# Shaping a nanobody against an Aquificales nucleotidyltransferase domain

A phenylalanine projects from a target helix, among leucines and lysines, at the site this nanobody covers. The target is a polymerase beta nucleotidyltransferase domain-containing protein from Aquificales.

Target sequence: MRLYDFEKKALKRIFEDFDGEIYIFGSRLKNDKKGGDIDIILKPKKKLFLKDILKIQAKYFLLTDTNIDIIQYDENNPFIKEVMKNAKKLDLSSL

Starting nanobody: QVQLVESGGGLVQPGGSLRLSCAASGFTLSSYDLYWVRQAPGKGPEWLSHMEAGGGYTKYTDSVKGRFTISRDNAKNTLYLQMNSLKPDDTAVYYCVAFDDFYKGEAYWGQGTQVTVSS

Structure prediction before any mutation:
């Protein structure tokens, strides 16, 4: 998993009060790729609305000048179920 | 009562320019953190630019840096996005967003304005 230090600090900050599981997927899991947006799946204990996700993304942009892609876990979405096979759980305490 | 209205979008050729406007009513723009955001079909929102409350600092995502300029006219209570050197990948609906405080949860958006960059 490829994350720069400023990205790790931002992820800790934007999710510090988040209650649930956080997963990373996409190009940041590949060792032979550089750059790309951080792709996140959230599995919250309490369902988030669009406004909640937008606030998290806005805070990430404020802190980093870059974007973060966030989707909420949906067990009925075939794309999410496929991506979850290789997604890695993000442990904020180890960042 | 609070409203943001985006305008100035349209069809433009690659390499062209557009200036988007975002007129606010019911609140004072300069008291808010201001953003331009775009959303292309089938994609999530992409945050493009930020102007700090009070206007002391601006920033841009790498994909628009050097091509887009955020500005504000306090007398008209209006935010602008000057877009130069437009590319087909800039095709999207563009929104302005105003945040008061992340904890208070006050965020205002308009309906957006369509920008289409095509030959």

All structures and binding effects here are computed, and only experiments could confirm them. Numbering is sequential along each chain, with no antibody scheme. Each step mutates the template, the best binder so far.

## Step 1: Isoleucine in place of Tyr35, leucine in place of Phe102

Problem: Tyr35 in CDR1 touches target Phe61, and Phe102 in CDR3 touches target Lys59 and Leu62. Can aliphatic side chains serve instead?

Solution: Predicted binding is weaker. No reliable pose emerges, and neither mutation can be singled out.

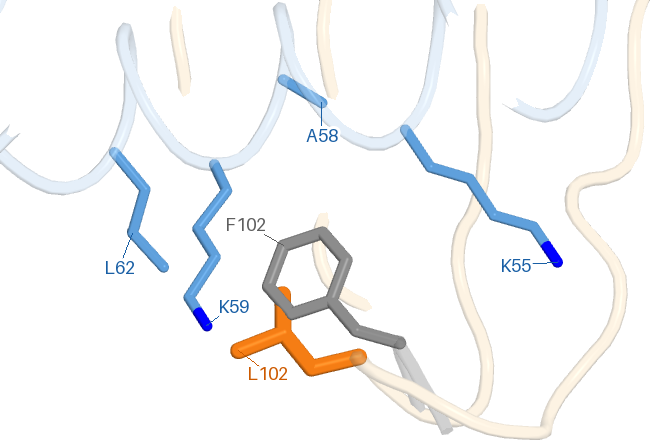
Leucine (orange) in place of Phe102 (gray), overlaid on the earlier pose, with target Lys59 and Leu62 (blue). In every panel, a dashed line is a polar contact in that particular model; the text goes by what most predictions agree on, which may be fewer bonds.

## Step 2: Leucine in place of Lys59

Problem: The binder's Lys59, in CDR2, forms a salt bridge with target Asp65 and a hydrogen bond to target Leu62's backbone. How does leucine fare?

Solution: The variant is predicted to bind worse. Its placement is uncertain, but leucine can make neither polar interaction, a likely cost.

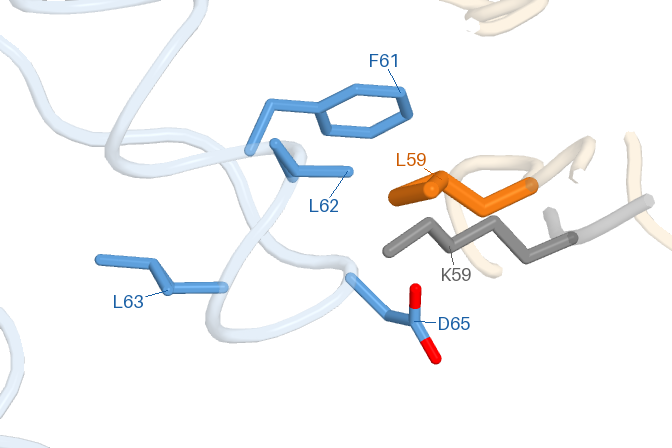
Leucine in place of binder Lys59, with target Leu62 and Asp65.

## Step 3: Arginine in place of Tyr57, tryptophan in place of Phe102

Problem: Tyr57 in CDR2 has no lasting contact, while Phe102 meets target Lys59 and Leu62. What does changing both do?

Solution: The pair is predicted to be tolerated, and the template stays. Arginine finds no partner, tryptophan touches target Leu62 and Leu63, and binder Lys59 loses its hydrogen bond. Gains and losses may cancel.

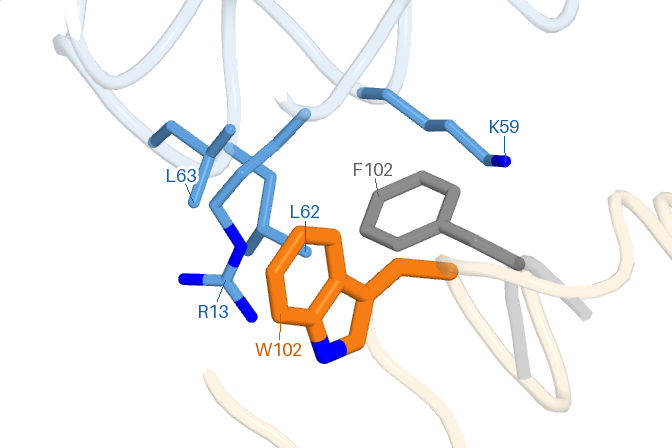
Tryptophan in place of Phe102, overlaid on the new pose, with target Leu62 and Leu63.

## Step 4: Glutamate in place of Asp100

Problem: Asp100 in CDR3 makes no persistent target contact. Does a longer acid matter?

Solution: The variant is predicted to bind better and becomes the template. Glutamate also lacks a partner, so contacts do not explain the gain.

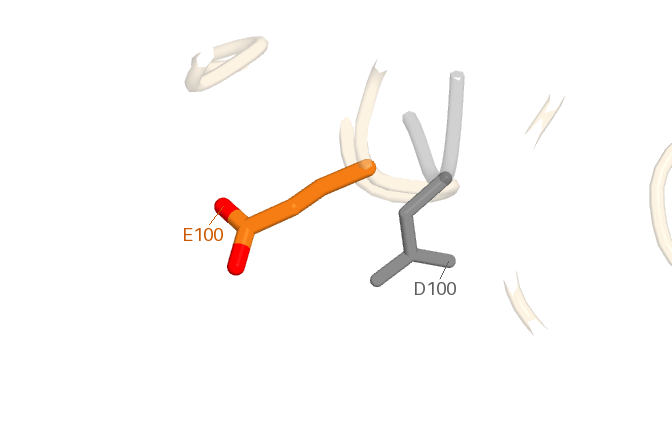
Glutamate in place of Asp100, with no target residue nearby.

## Step 5: Tyrosine in place of His50, tryptophan in place of Gly105

Problem: His50 in CDR2 rests against target Phe61, and Gly105 in CDR3 makes a backbone hydrogen bond to target Lys55. Do bigger residues suit?

Solution: Together they are predicted to destabilize the complex. Tyrosine adds target Leu62, and tryptophan covers target Leu54, Lys55 and Ala58 without the hydrogen bond. Neighbouring contacts shift, suggesting that bulk disturbs the fit.

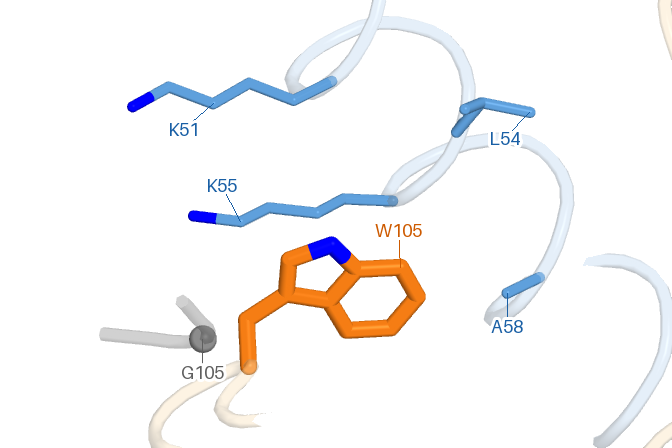
Tryptophan in place of Gly105, with target Leu54, Lys55 and Ala58.

## Step 6: Tyrosine in place of Gly105

Problem: What happens when Gly105, hydrogen-bonded to target Lys55, changes alone?

Solution: Predicted binding is weaker. Tyrosine lies against target Lys51 and Lys55, but the backbone bond disappears. The loop may need glycine's compactness or flexibility.

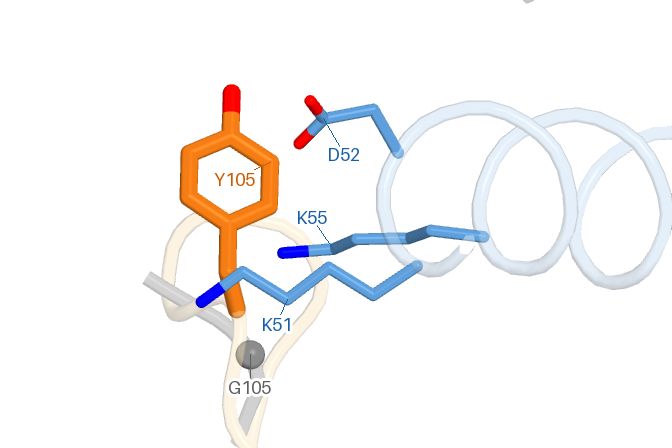
Tyrosine in place of Gly105, overlaid on the new pose, with target Lys51 and Lys55.

## Step 7: Methionine in place of Leu34, leucine in place of Ala107

Problem: Neither Leu34 in CDR1 nor Ala107 in CDR3 consistently touches the target. What follows from replacing them?

Solution: The variant is predicted to bind more tightly, and both mutations join the template. Methionine makes no contact, while leucine reaches target Leu54 and Lys55, plausibly extending the hydrophobic interface. Binder Tyr35 also gains a hydrogen bond to target Ala58's backbone. Each mutation's share is unknown.

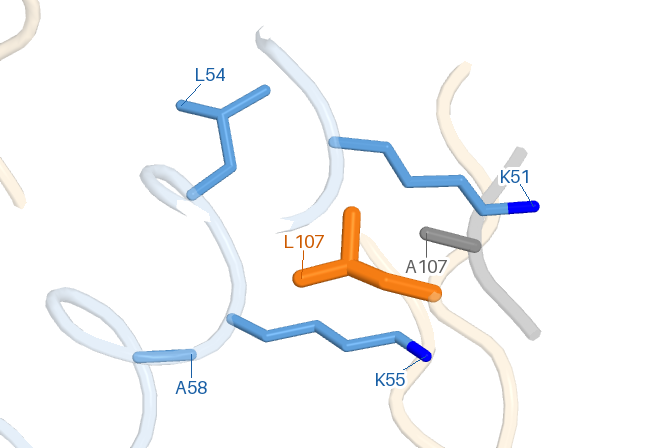
Leucine in place of Ala107, with target Leu54 and Lys55.

## Step 8: Isoleucine in place of Phe99, leucine in place of Phe102

Problem: In CDR3, Phe99 touches target Ala58 and Lys59. Phe102 now contacts target Arg13, Lys59, Leu62 and Leu63, with a backbone hydrogen bond to that lysine. Are the rings replaceable?

Solution: The pair is predicted to be damaging. Isoleucine only grazes target Ala58, and leucine keeps just target Lys59 and Leu62. The smaller side chains probably cover the helix less well.

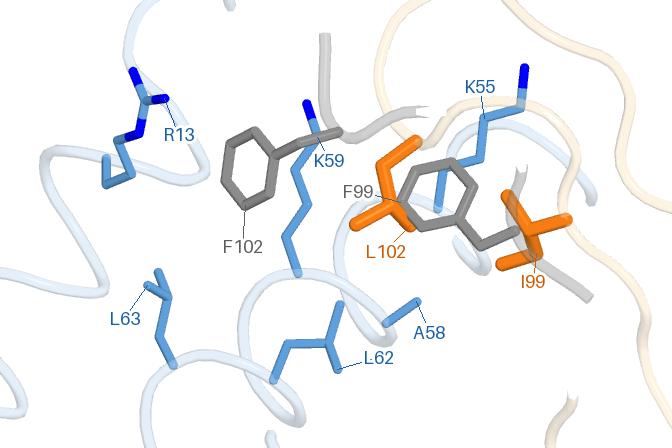
Isoleucine and leucine in place of Phe99 and Phe102, with target Ala58, Lys59 and Leu62.

## Step 9: Aspartate in place of Phe102

Problem: Phe102 touches two leucines and the positive Arg13 and Lys59 on the target. Does an acid suit?

Solution: Predicted binding is far weaker. Aspartate holds no contact, and binder Tyr35 loses its hydrogen bond. This patch apparently rewards nonpolar surface over opposite charge.

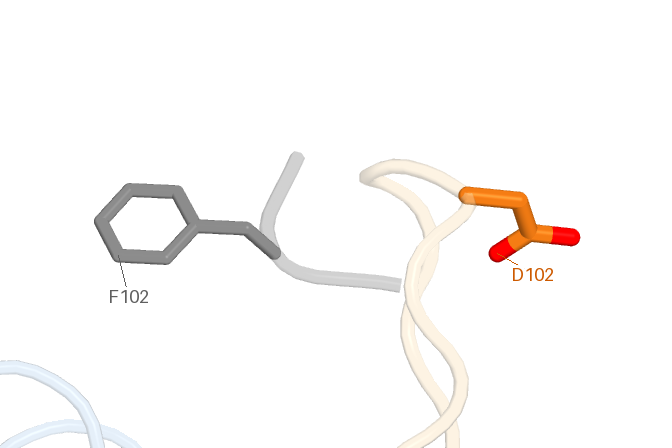
Aspartate in place of Phe102, overlaid on the new pose, with no target residue nearby.

## Step 10: Serine in place of Glu52, aspartate in place of Tyr103

Problem: Glu52 in CDR2 has no regular partner, while Tyr103 in CDR3 hydrogen-bonds to target Arg13. How do these replacements fare?

Solution: The variant is predicted to bind much worse. Serine makes no contact, and aspartate scarcely reaches the arginine. It may be too short, though either mutation could contribute.

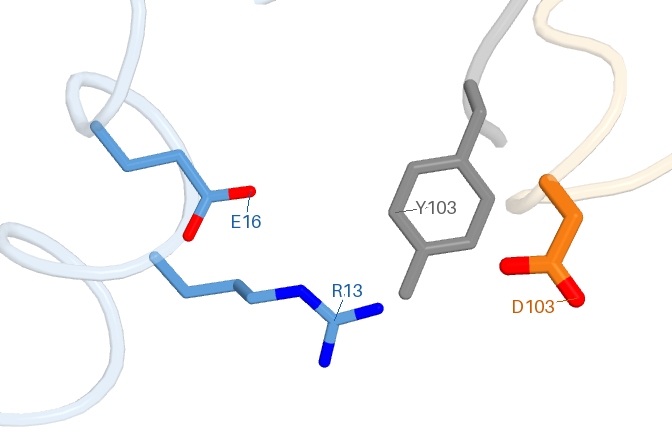
Aspartate in place of Tyr103, with target Arg13 and Glu16.

## Step 11: Leucine in place of Phe102

Problem: Phe102 spans target Arg13, Lys59, Leu62 and Leu63. What does leucine do by itself?

Solution: It is predicted to destabilize the complex. Target Arg13 and Leu63 slip out of reach, and the backbone hydrogen bond goes. Hydrophobicity alone seems insufficient without a broad ring.

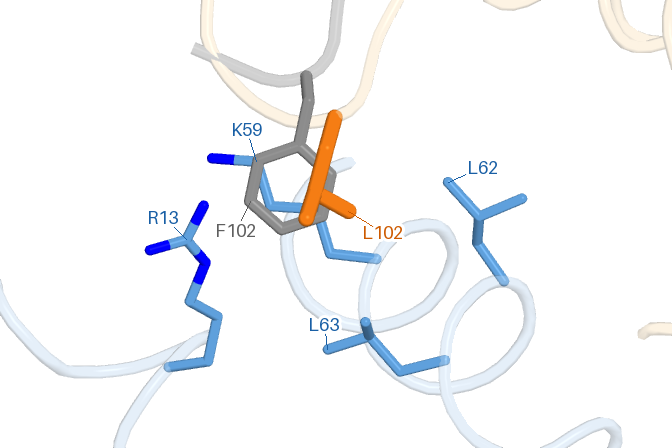
Leucine in place of Phe102, with target Arg13, Lys59, Leu62 and Leu63.

## Step 12: Histidine in place of Gly105

Problem: Gly105 has its backbone bond to target Lys55. Does a smaller ring than tyrosine's fit?

Solution: The variant is predicted to bind more weakly. Histidine keeps the bond, but binder Phe102 loses target Lys59 and Leu62. All three replacements suggest that bulk here unsettles the interface.

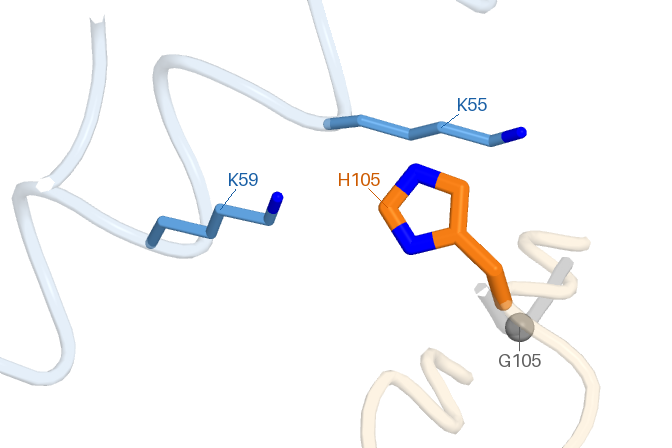
Histidine in place of Gly105, with target Lys55 and Lys59.

## Step 13: Leucine in place of Tyr32

Problem: Tyr32 in CDR1 has no stable target contact. Does its identity matter?

Solution: Predicted binding is weaker. Leucine makes no contact either, but binder Tyr35 loses its hold on target Ala58, so Tyr32 may support the loop's shape.

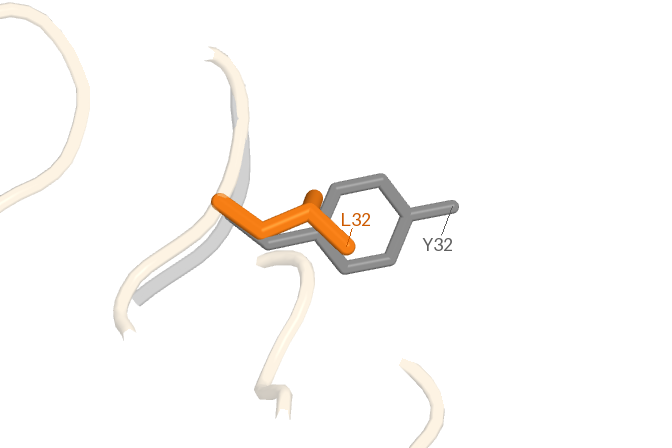
Leucine in place of Tyr32, with no target residue nearby.

## Step 14: Aspartate in place of Lys104

Problem: Lys104 in CDR3 lacks a steady partner. What does reversing its charge do near a lysine-rich helix?

Solution: The mutation is predicted to be damaging. Aspartate gains no partner, while binder Tyr35 and His50 lose target Ala58 and Leu62, respectively. The effect is probably indirect.

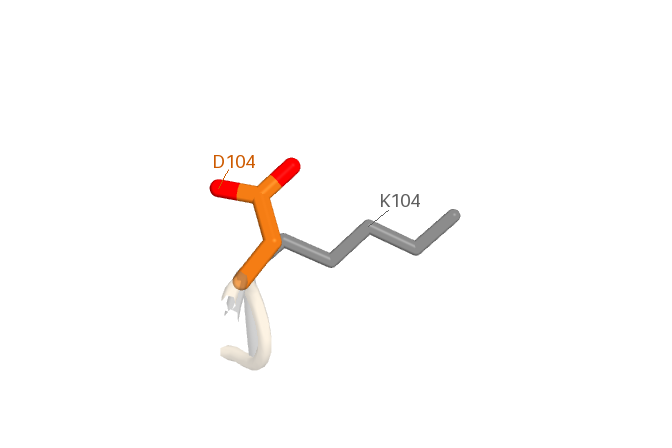
Aspartate in place of Lys104, with no target residue nearby.

## Step 15: Lysine in place of Tyr35

Problem: Tyr35 sits against target Ala58 and Phe61, hydrogen-bonding to the alanine's backbone. Can another hydrogen-bond donor substitute?

Solution: The variant is predicted to bind far worse, and no dependable pose emerges. Losing the ring and burying a charge are both likely costs.

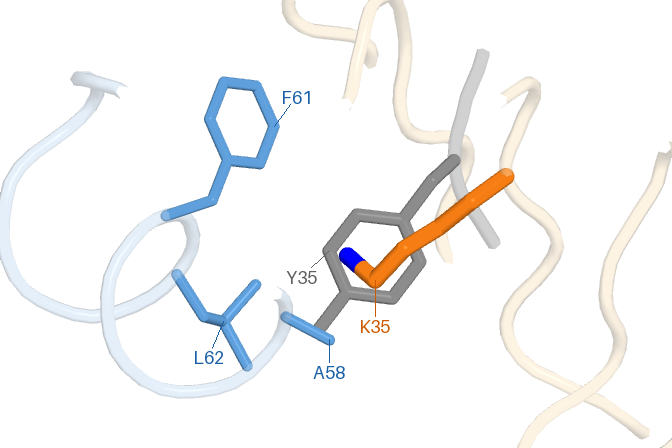
Lysine in place of Tyr35, with target Ala58, Phe61 and Leu62.

## Step 16: Serine in place of Gly55

Problem: Gly55 in CDR2 makes no lasting target contact. What does a small polar side chain change?

Solution: The mutation is predicted to be advantageous and enters the template. Serine stays off the target, but binder Asp33 now touches target Leu62, perhaps through a subtle loop adjustment.

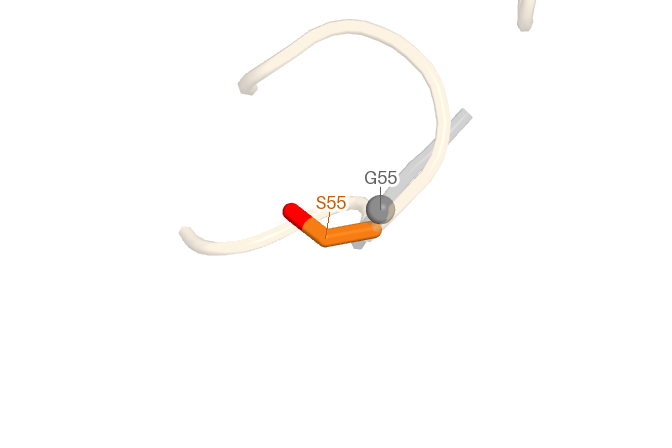
Serine in place of Gly55, with no target residue nearby.

## Step 17: Valine in place of Leu29

Problem: Leu29 in CDR1 has no consistent target contact. Does shortening it matter?

Solution: Predicted binding is essentially unchanged, and the template stays. Valine also remains outside the interface, which probably explains the tolerance.

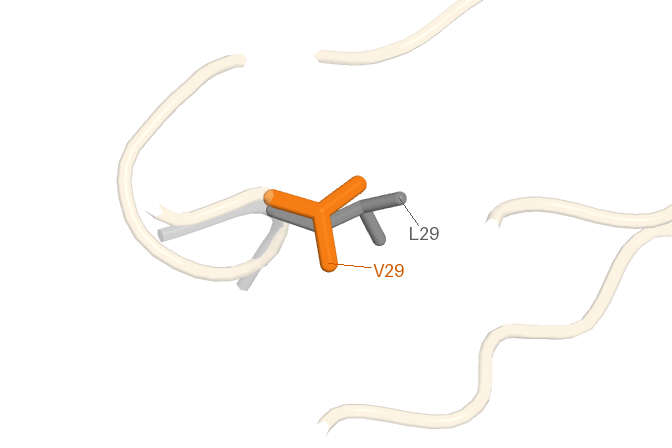
Valine in place of Leu29, with no target residue nearby.

## Step 18: Leucine in place of Phe102, aspartate in place of Glu106

Problem: Phe102 covers its four-residue patch, and Glu106 in CDR3 forms salt bridges with target Lys51 and Lys55. What if both shrink?

Solution: Predicted binding is much weaker. Leucine retains only target Lys59, and aspartate merely brushes target Lys51. Leucine alone costs less on the earlier template, suggesting that the lost salt bridges add harm.

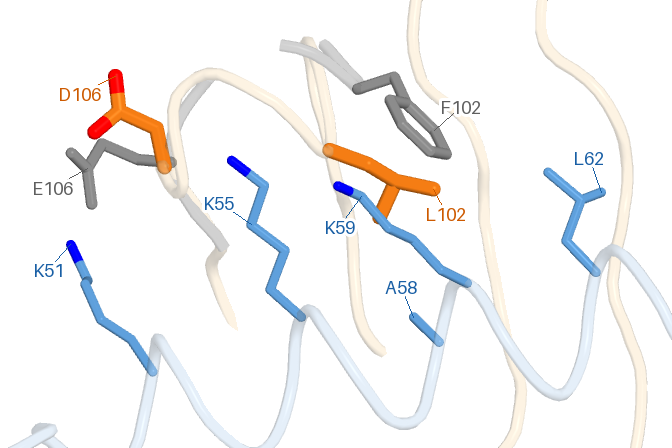
Leucine and aspartate in place of Phe102 and Glu106, overlaid on the new pose, with target Lys51, Lys55 and Lys59.

## What this target wants

The best design comes from step 16 and is predicted to bind far better than the start. It carries Met34, Ser55, Glu100 and Leu107.

Final nanobody: QVQLVESGGGLVQPGGSLRLSCAASGFTLSSYDMYWVRQAPGKGPEWLSHMEAGSGYTKYTDSVKGRFTISRDNAKNTLYLQMNSLKPDDTAVYYCVAFEDFYKGELYWGQGTQVTVSS

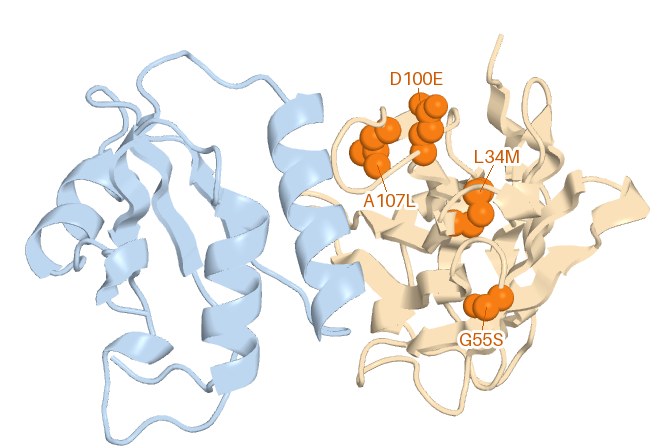
The final complex, with the target pale blue, the binder pale orange and the mutated side chains as orange spheres.

The predictions favor aromatic cover for the target helix. Binder Tyr35, His50 and the untested framework Trp47 surround target Phe61, while binder Phe102 spans target Arg13, Lys59, Leu62 and Leu63. Binder Leu107 and Trp109 extend the nonpolar surface over target Leu54.

Around this core, the models favor polar side chains with reach: binder Lys59 for target Asp65 and, judging from paired mutations, binder Tyr103 for target Arg13 and binder Glu106 for target Lys51 and Lys55.

In the binder, the predictions argue against charge at 35 or 102, leucine at 102 and rings at 105. Positions without target contacts also deserve care, since mutations at 32 and 104 weaken predicted binding, while modest ones at 55 and 100 strengthen it.